Scientist: The target is a YokE-like PH domain-containing protein from Mycoplasmatota: MKIQCTMYLPPKKKVEYGHITVTNLGIDLARKNKFFALGFGALGAILTPAKEFHGFMWDQVASIEMKKYGMSKKACYVTLKDEKEYIFRLPKPDETISLLKQEFKKAKETKVTNNSLFRD

The starting minibinder is: SKEEIIKELEAEIKFVKKQIRKAKKLKKKGKTLKDFRKMLKKDIKEEEDSMIGFHLENLLEIAKFDPEIKTLKDVIKFLKERLEIAKKALAKQ

In silico complex, binder last:
């Protein structure tokens, strides 16, 4: 699942424009230059494919929180277990942050279930 | 499909043209980049939790923090370059 976003990356909250790809394994980050920050998606996909540059697995994630950042009242804070903090500004933040929390929860439950199967 | 791509490109062109017109109107009135940012904040409030609002927020981010954007003339130049990219893509469809 691909979600257009604006990203503020650790350690210095560097702004990047692009999208995240959300899977059962984690989140992949891809970026585009600022000229495509105003696109509705199709142009960026056709002319300047986003460059995947980073990612993290769900098991690296400590928390997902919605809170204020800069001009946004509903930014998404993804804090990793190593204390790195990723901030995402998302379209439809209530719906999308809820979806991210759901995928994070599902990944945690899958790991617990698999471990339990081997305790007989 | 090709039809969906054309419609999206036309929507992007319409959006960018609208922002150029707004920026030019402010410049003609002797207004500044600060006034453009204020206008964007007002427009964003009317477009909460929408794709249009998200793109307006990105434009505000650029207008506030991009070191290459210091004046309303810089905003207009940036938007015109973006418009040309979209027009060329549409012409190829």
């Amino acid at each position: 699942m691909k979600i257009q976003c604006t990203m503020y990356l650790p350690p210095k909250k560097k702004v990047e424009y692009g999208h995240i790809t959300v899977t059962n394994l984690g989140i992949d980050l891809a970026r585009k230059n600022k000229f495509f920050a105003l696109g509705f998606g199709a142009l960026g996909a056709i002319l300047t494919p986003a460059k995947e540059f980073h990612g993290f697995m769900w098991d690296q994630v400590a928390s997902i929180e919605m809170k204020k950042y800069g001009m946004s009242k509903k930014a998404c804070y993804v804090t990793l277990k190593d204390e790195k903090e990723y901030i995402f500004r998302l379209p439809k933040p209530d719906e999308t942050i809820s979806l991210l929390k759901q995928e994070f929860k599902k990944a945690k439950e899958t790991k617990v279930t698999n471990n339990s199967l081997f305790r007989d | 499909s090709k039809e969906e791509i054309i419609k999206e490109l036309e929507a992007e062109i319409k959006f960018v043209k609208k922002q150029i017109r707004k920026a030019k109107k402010l410049k003609k009135k002797g207004k500044t980049l600060k006034d453009f940012r204020k206008m964007l904040k007002k427009d964003i409030k009317e477009e909460e939790d929408s794709m249009i609002g998200f793109h307006l927020e990105n434009l505000l981010e650029i207008a506030k923090f991009d070191p290459e954007i210091k004046t309303l003339k810089d905003v207009i130049k940036f938007l015109k370059e973006r418009l040309e990219i979209a027009k060329k893509a549409l012409a190829k469809q």

Every structure and change in binding here is predicted, not measured.

Binder Glu61 hydrogen-bonds to target Tyr8 and rests against Val15, Tyr17 and Met71. Rate Glu61Asp as positive, negative or null for predicted affinity.

Colleague: Negative, most likely. No reliable bound arrangement emerges. Aspartate keeps the charge but is one carbon shorter, so reach may matter here.

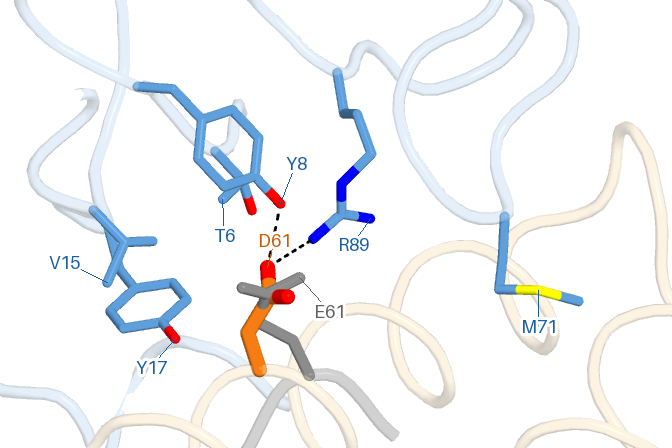
Glu61Asp, old side chain gray and new orange, with target residues including Tyr8, Val15 and Tyr17 in blue. Each close-up shows one of several predicted models, with close polar atoms joined by dashes; the text follows the consensus of the predictions, so the two can differ.

Scientist: Binder Glu12 hydrogen-bonds to the target backbone at Phe40 and Gly41, and binder Asn58 to target Thr6, Arg89 and the Ala37 backbone. Say we introduce Glu12Trp + Asn58Trp. Gain, loss or no real change?

Colleague: A large predicted loss, with no dependable pose. Bulky tryptophans probably cannot reproduce those hydrogen bonds, though either swap could be responsible.

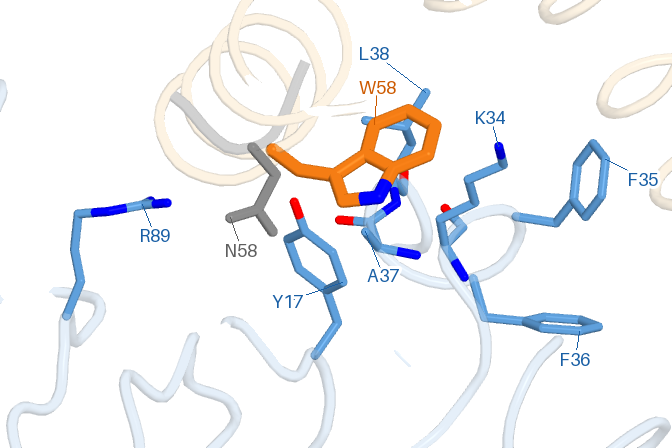
Asn58Trp laid onto the earlier pose, near target Tyr17, Ala37 and Arg89.

Scientist: Binder Glu61 bonds to target Tyr8, while binder Lys64 only grazes target Met71. Would Glu61Asp + Lys64Thr bind any differently from the baseline?

Colleague: Yes, more weakly, by prediction. Asp61 keeps the Tyr8 bond and forms a salt bridge with target Arg89, but loses glutamate's packing. Thr64 stays marginal, and binder Lys41 meets Met71. The new contacts apparently cannot replace that packing.

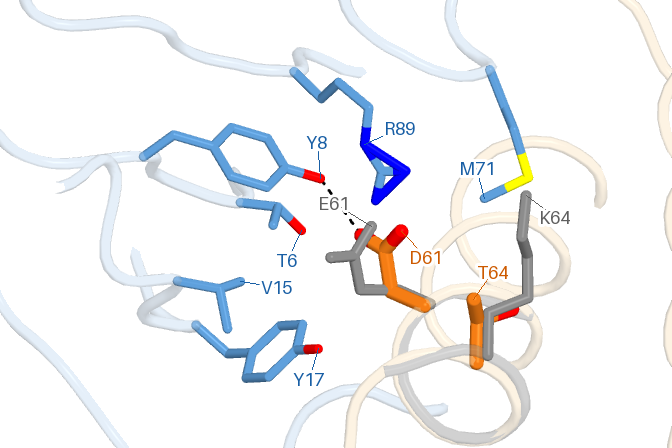
Glu61Asp + Lys64Thr, with target Tyr8, Met71 and Arg89.

Scientist: Leu9, in the binder's first helix, lies against target Leu43. Describe how the Leu9Glu variant binds compared with the baseline.

Colleague: It is predicted to bind more tightly and becomes the baseline. Glu9 still touches Leu43, now joined by binder Ile5, Ala89 and Gln93. Binder Ile85 leaves Leu43, and binder Glu8 leaves target Ala42. The benefit may come from the helices resettling around that leucine.

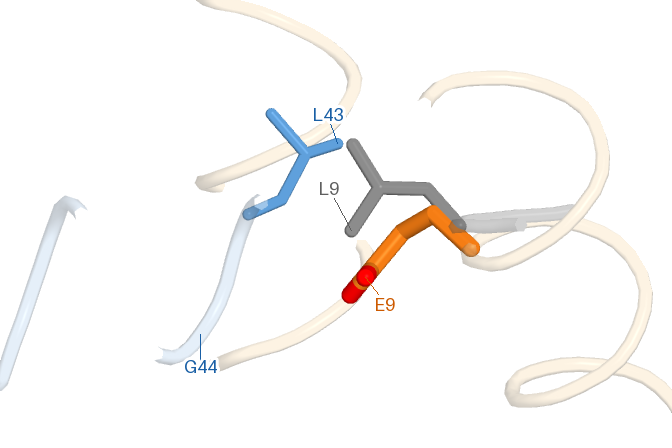
Leu9Glu beside target Leu43 and Gly44.

Scientist: Binder Glu12 lies on target Gly39 and Phe40, binder Met51 on target Pro91, and binder Asp66 pairs with target Lys34. With Glu12Ile + Met51Leu + Asp66Asn, would the binder hold on more firmly?

Colleague: No, far less firmly in the prediction, and its placement is uncertain. Neutralizing Asp66 removes a salt bridge, and the branched replacements may fit the target's loops poorly, but these effects cannot be separated.

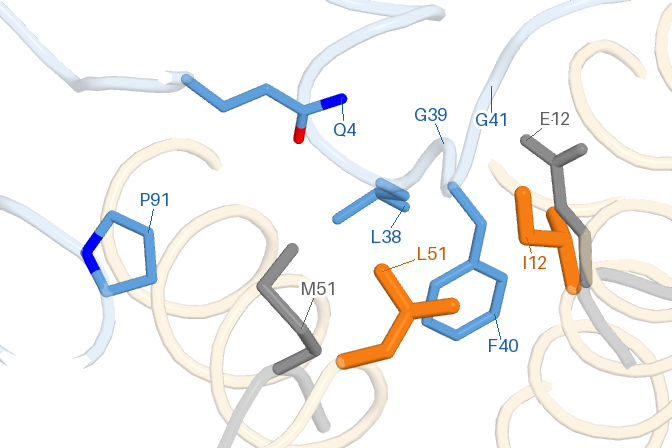
Glu12Ile + Met51Leu overlaid on the earlier pose, with target Gly39, Phe40 and Pro91.

Scientist: Binder Glu12 touches target Phe40, binder Glu61 bonds to target Tyr8, and binder Ile62 skims target Tyr17, Lys34 and Ala37. How do you rate Glu12Ala + Glu61Tyr + Ile62Ser?

Colleague: Strongly negative for predicted affinity, with no trustworthy pose. Alanine offers less surface, tyrosine may crowd its site, and serine could destabilize the binder's third helix.

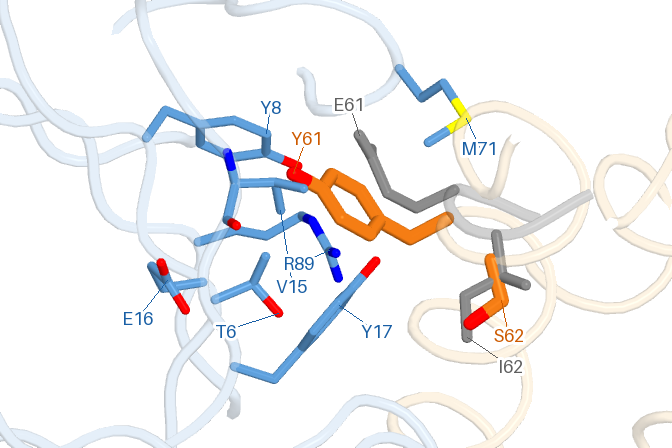
Glu61Tyr + Ile62Ser placed on the earlier pose, near target Tyr8, Val15 and Tyr17.

Scientist: Binder Glu57 pairs with target Arg89, binder Glu61 bonds to target Tyr8, and binder Phe78 covers target Lys34, Phe35 and Leu38. Say we make Glu57Ser + Glu61Asp + Phe78Arg. Gain, loss or neither?

Colleague: A large computed loss, leaving the contacts unresolved. Besides shortening Glu61, this removes a salt bridge and puts positive charge near Lys34 and a greasy patch. Each could contribute.

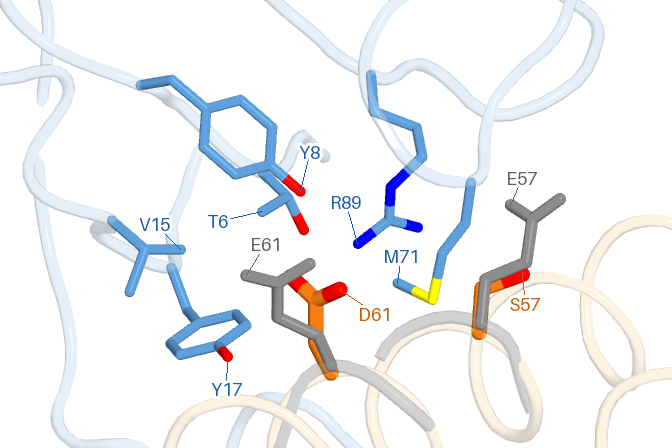
Glu57Ser + Glu61Asp laid onto the earlier pose, with target Tyr8, Met71 and Arg89.

Scientist: Binder His55 lines the target's Leu38 to Phe40 loop, bonding to the Gly39 backbone. Binder Phe15 brushes target Leu38, and binder Gln93 touches target Leu43. Would Phe15Tyr + His55Arg + Gln93Val change binding?

Colleague: Essentially no, as predicted, so the baseline stays. Arg55 contacts Leu38 and bonds to its backbone, Tyr15 remains peripheral, and Val93 keeps Leu43. Binder Glu12 loses target Phe40. The new backbone bond may compensate for the old.

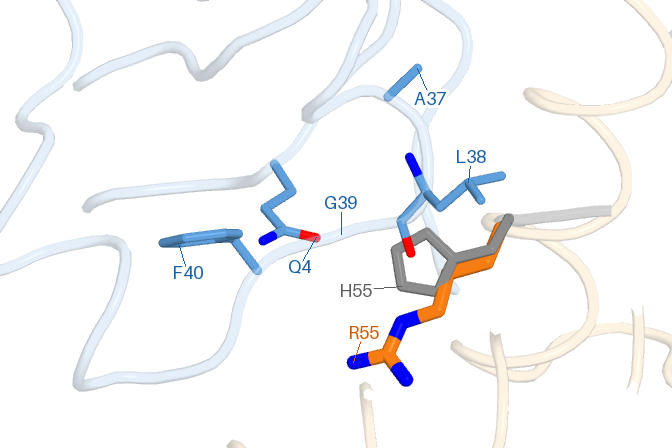
His55Arg beside target Leu38, Gly39 and Phe40.

Scientist: Binder Glu9 sits against target Leu43, and binder Lys92 hardly reaches target Leu47. How does Glu9Asn + Lys92Glu compare with the baseline?

Colleague: It is expected to bind far more weakly and has no convincing pose. Asparagine is a poorer helix former, which might matter, but so might the charge reversal.

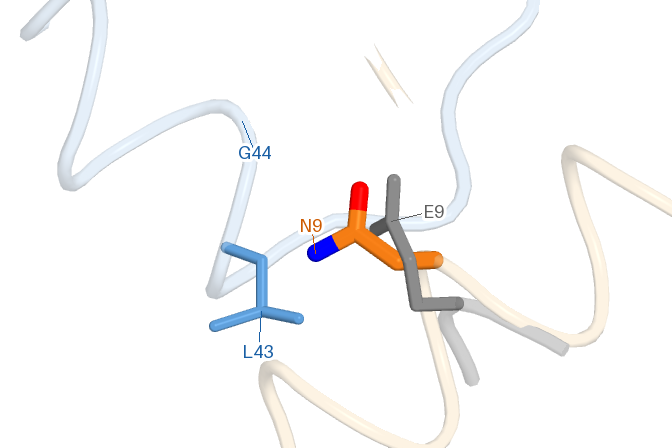
Glu9Asn superimposed on the earlier pose, with target Leu43 and Gly44.

Scientist: Binder Glu61 currently contacts target Tyr8, Val15 and Met71. Would Glu61Ser give a firmer hold?

Colleague: No, a weaker one is predicted. Ser61 trades those partners for a hydrogen bond and packing with target Tyr17. Binder Lys41 replaces binder Leu60 against Met71, the binder's Phe54 backbone bonds to target Arg89, and binder Glu12 loses target Phe40. Like aspartate, serine seems too short to span glutamate's site.

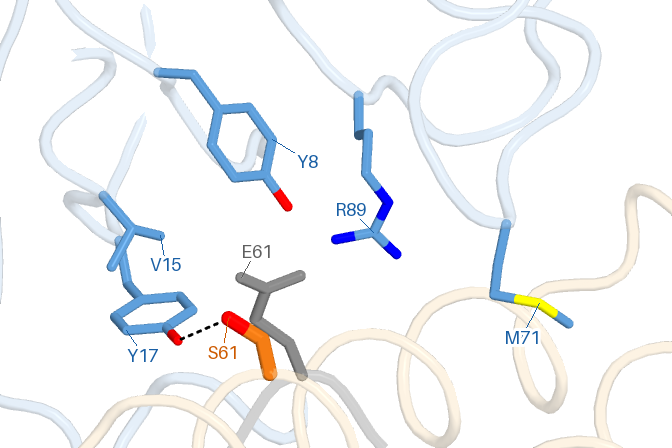
Glu61Ser among target Tyr8, Val15, Tyr17 and Met71.

Scientist: Binder Phe54 nestles among target Gln4, Cys5, Leu90 and Pro91, and binder Ala89 meets target Leu43 and Leu47. Rate Phe54Leu + Ala89Leu.

Colleague: Strongly negative, the prediction says, with no settled placement. Leucine may be a poor substitute for the broad ring at 54, too large at 89, or both.

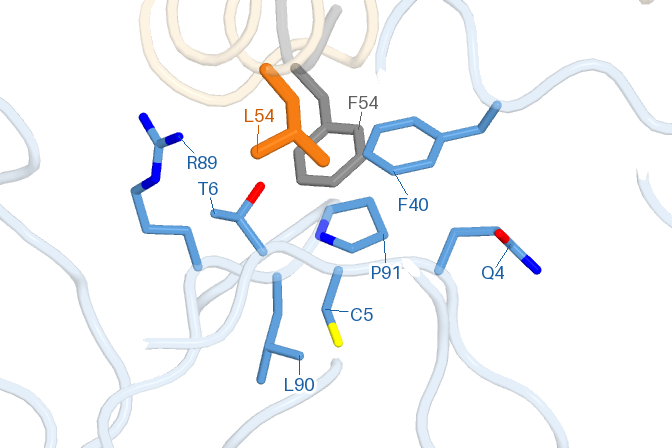
Phe54Leu with target Gln4, Cys5, Leu90 and Pro91.

Scientist: Binder Glu57 and Glu61 engage target Arg89 and Tyr8 respectively, and binder Leu79 grazes target Leu38. Suppose we introduce Glu57Asp + Glu61Asp + Leu79Met. Gain, loss or no real change?

Colleague: A predicted loss. Both aspartates pair with Arg89, and Met79 stays marginal. Asp61 retains the Tyr8 bond without the packing, while binder His55 shifts from target Gly39 and Phe40 to Gln4. Extra charge pairing again seems a poor exchange for fit.

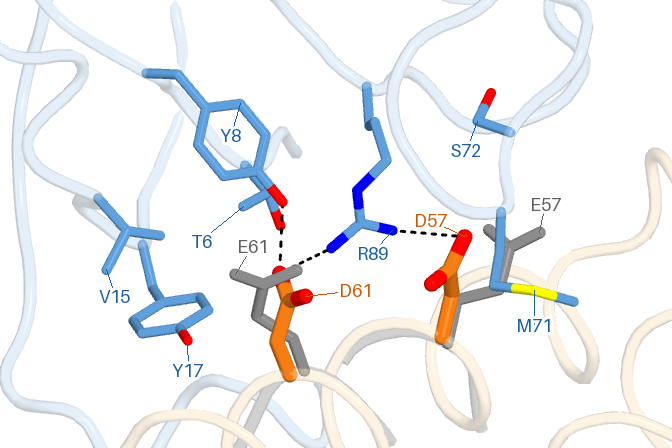
Glu57Asp + Glu61Asp near target Tyr8, Met71 and Arg89.

Scientist: Glu81, in the binder's fourth helix, leans on target Phe35. Would Glu81Asp bind any differently?

Colleague: No, essentially the same by prediction, and the baseline stays. Asp81 still reaches Phe35, so length appears less important here, although binder His55 loses its bond to target Gly39.

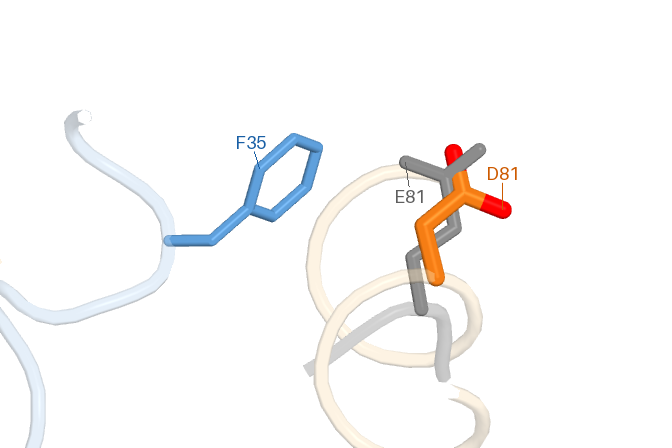
Glu81Asp beside target Phe35.

Scientist: Binder Glu9 touches target Leu43, and Asp49, in a binder loop, sits near the like-charged target Asp94. Describe Glu9Tyr + Asp49His against the baseline.

Colleague: Its modelled binding is far weaker. Tyr9 contacts target Ala42, Leu43 and Ile46, and His49 meets target Lys74, which looks attractive. However, binder Ile5, Ala89 and Gln93 all lose Leu43. Tyrosine may disrupt that cluster, though histidine's share is unknown.

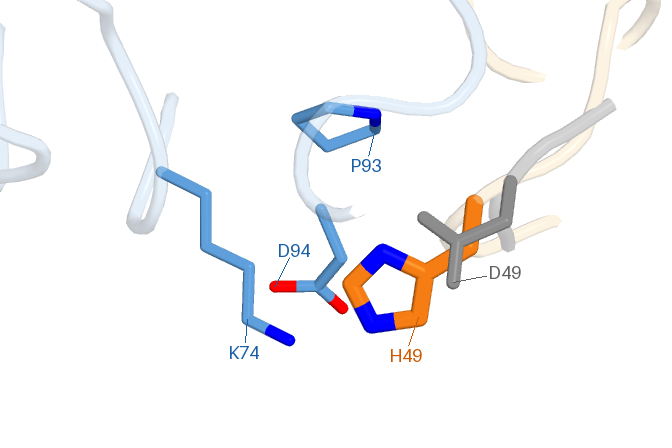
Asp49His with target Lys74, Pro93 and Asp94.

Scientist: Binder Glu12 rests on target Gly39 and Phe40, and binder Leu90 just brushes target Leu43. With Glu12Asp + Leu90Tyr, would the hold be firmer?

Colleague: Yes, firmer as predicted, and this becomes the baseline. Asp12 hydrogen-bonds to the target backbone at Phe40 and Gly41, restoring bonds seen in the starting design. Tyr90 remains peripheral. The shorter acid may suit this loop's backbone amides, but neither swap is tested alone.

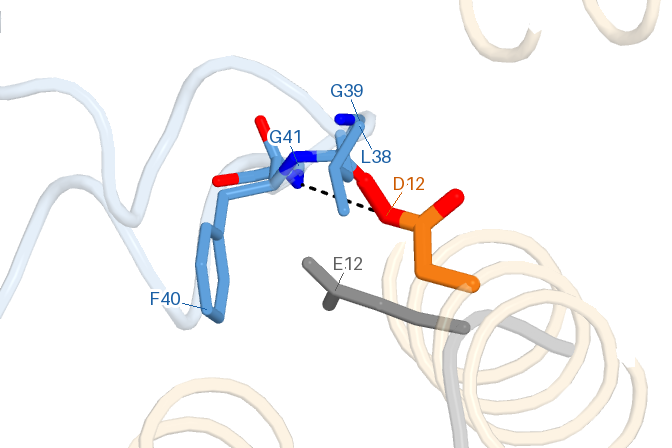
Glu12Asp beside target Gly39, Phe40 and Gly41.

Scientist: Binder Phe54 sits against target Cys5 and Pro91, and binder Asn58 bonds to target Thr6, Ala37 and Arg89. Is Phe54Tyr + Asn58Asp positive, negative or null?

Colleague: Strongly negative for computed affinity, without a reliable pose. Aspartate lacks asparagine's hydrogen-bond donor, and tyrosine's hydroxyl may not fit. Either could upset this closely fitted region.

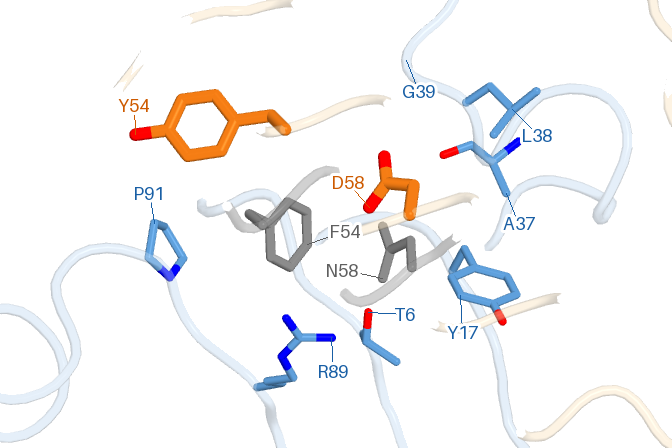
Phe54Tyr + Asn58Asp with target Thr6, Ala37, Arg89 and Pro91.

Scientist: Binder Glu57 pairs with target Arg89, and binder Phe78 lies across target Lys34, Phe35 and Leu38. Say we make Glu57Asp + Phe78Tyr. Gain, loss or neither?

Colleague: A large predicted loss, and the new contacts are uncertain. The shorter acid may strain the salt bridge, while the hydroxyl could be costly to bury.

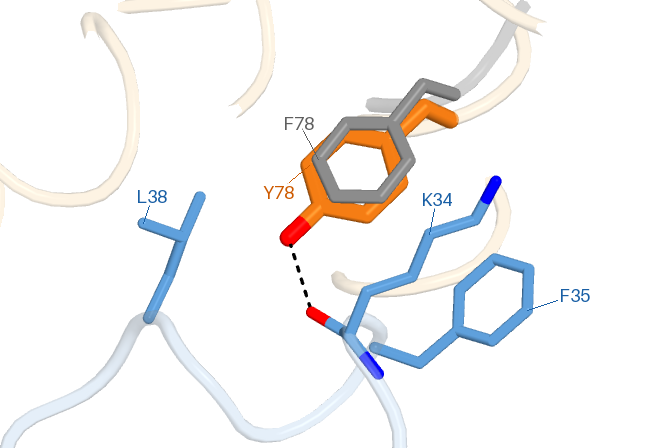
Phe78Tyr near target Lys34, Phe35 and Leu38.

Scientist: Would Glu57Asp alone, shortening that partner of target Arg89, change binding?

Colleague: Yes, it is predicted to weaken. Asp57 scarcely reaches Arg89, and binder Glu61 loses target Val15 and Met71, though binder Lys64 picks up Met71. Glutamate probably makes the bridge more easily. The milder loss suggests that Phe78Tyr adds harm in the paired variant.

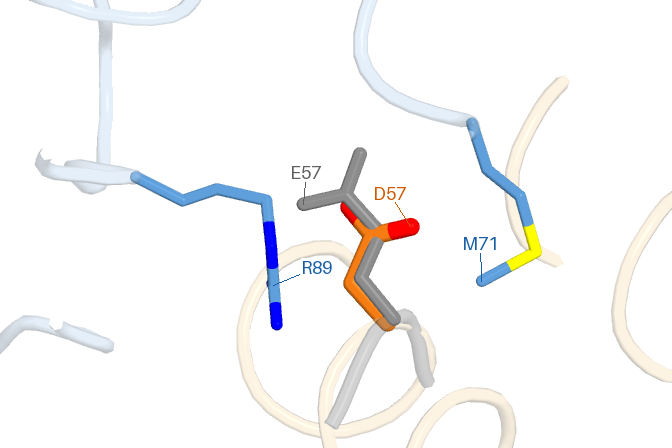
Glu57Asp with target Met71 and Arg89.

Scientist: Binder Ala11, Ser50 and Lys64 make no consistent target contact. How does Ala11Trp + Ser50Glu + Lys64Leu compare with the baseline?

Colleague: It is predicted to bind more tightly and is carried forward. Trp11 covers target Gly39 and Phe40, Leu64 grazes target Met71, and Glu50 replaces binder Asp49 as the acid near target Asp94. Binder His55 gains a bond to the target's Ala37 backbone but loses Leu38. Tryptophan's added packing is a plausible cause, though it is not isolated.

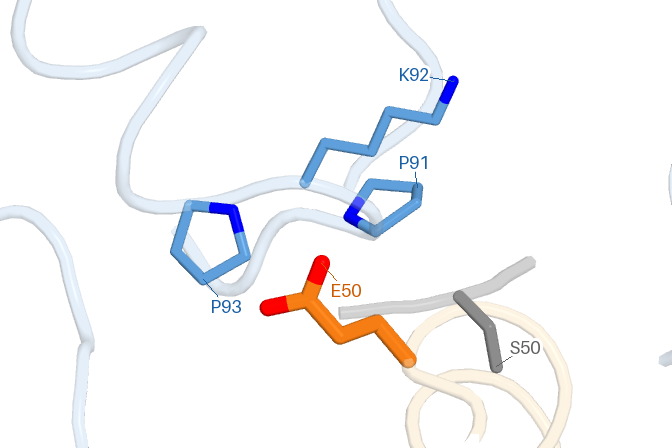
Ser50Glu near target Pro91, Lys92 and Pro93.

Scientist: Which design is best overall?

Colleague: The one carrying Leu9Glu + Ala11Trp + Glu12Asp + Ser50Glu + Lys64Leu + Leu90Tyr. It has a confidently modelled interface and is predicted to bind far better than the start: SKEEIIKEEEWDIKFVKKQIRKAKKLKKKGKTLKDFRKMLKKDIKEEEDEMIGFHLENLLEIALFDPEIKTLKDVIKFLKERLEIAKKAYAKQ

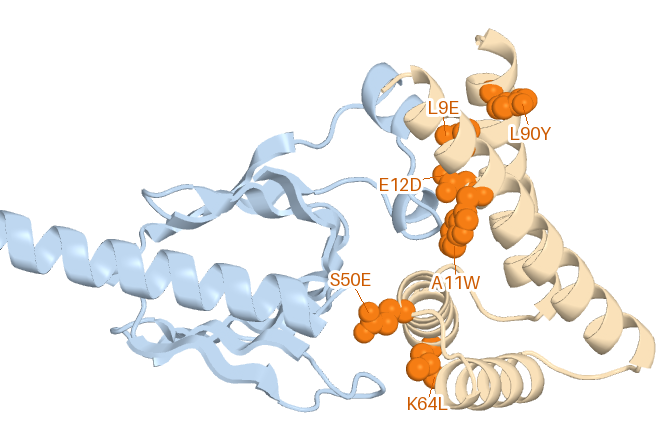
The final complex, target pale blue and binder pale orange, with side chains that differ from the start as orange spheres.

Scientist: What does this target want from a binder?

Colleague: The predictions favor long acids at binder positions 57 and 61, reaching target Arg89 and Tyr8, and glutamate over leucine at 9, beside target Leu43. Single swaps support those choices.

Combined swaps suggest the rest. The target's Gly39 to Gly41 loop suits a short acid at binder position 12 and a large aromatic at 11. Binder Asn58 supplies an amide linking target Thr6, Ala37 and Arg89. Binder Phe54 and Phe78 supply nonpolar rings for the patches around target Pro91 and Phe35, and binder Asp66 complements target Lys34.

Binder position 81 tolerates a shorter acid, and 15, 55 and 93 allow some variation together. The predictions disfavor shortening 57 or 61 and, less certainly, replacing Asn58, altering either ring, or putting bulky hydrophobic residues at 9 or 12.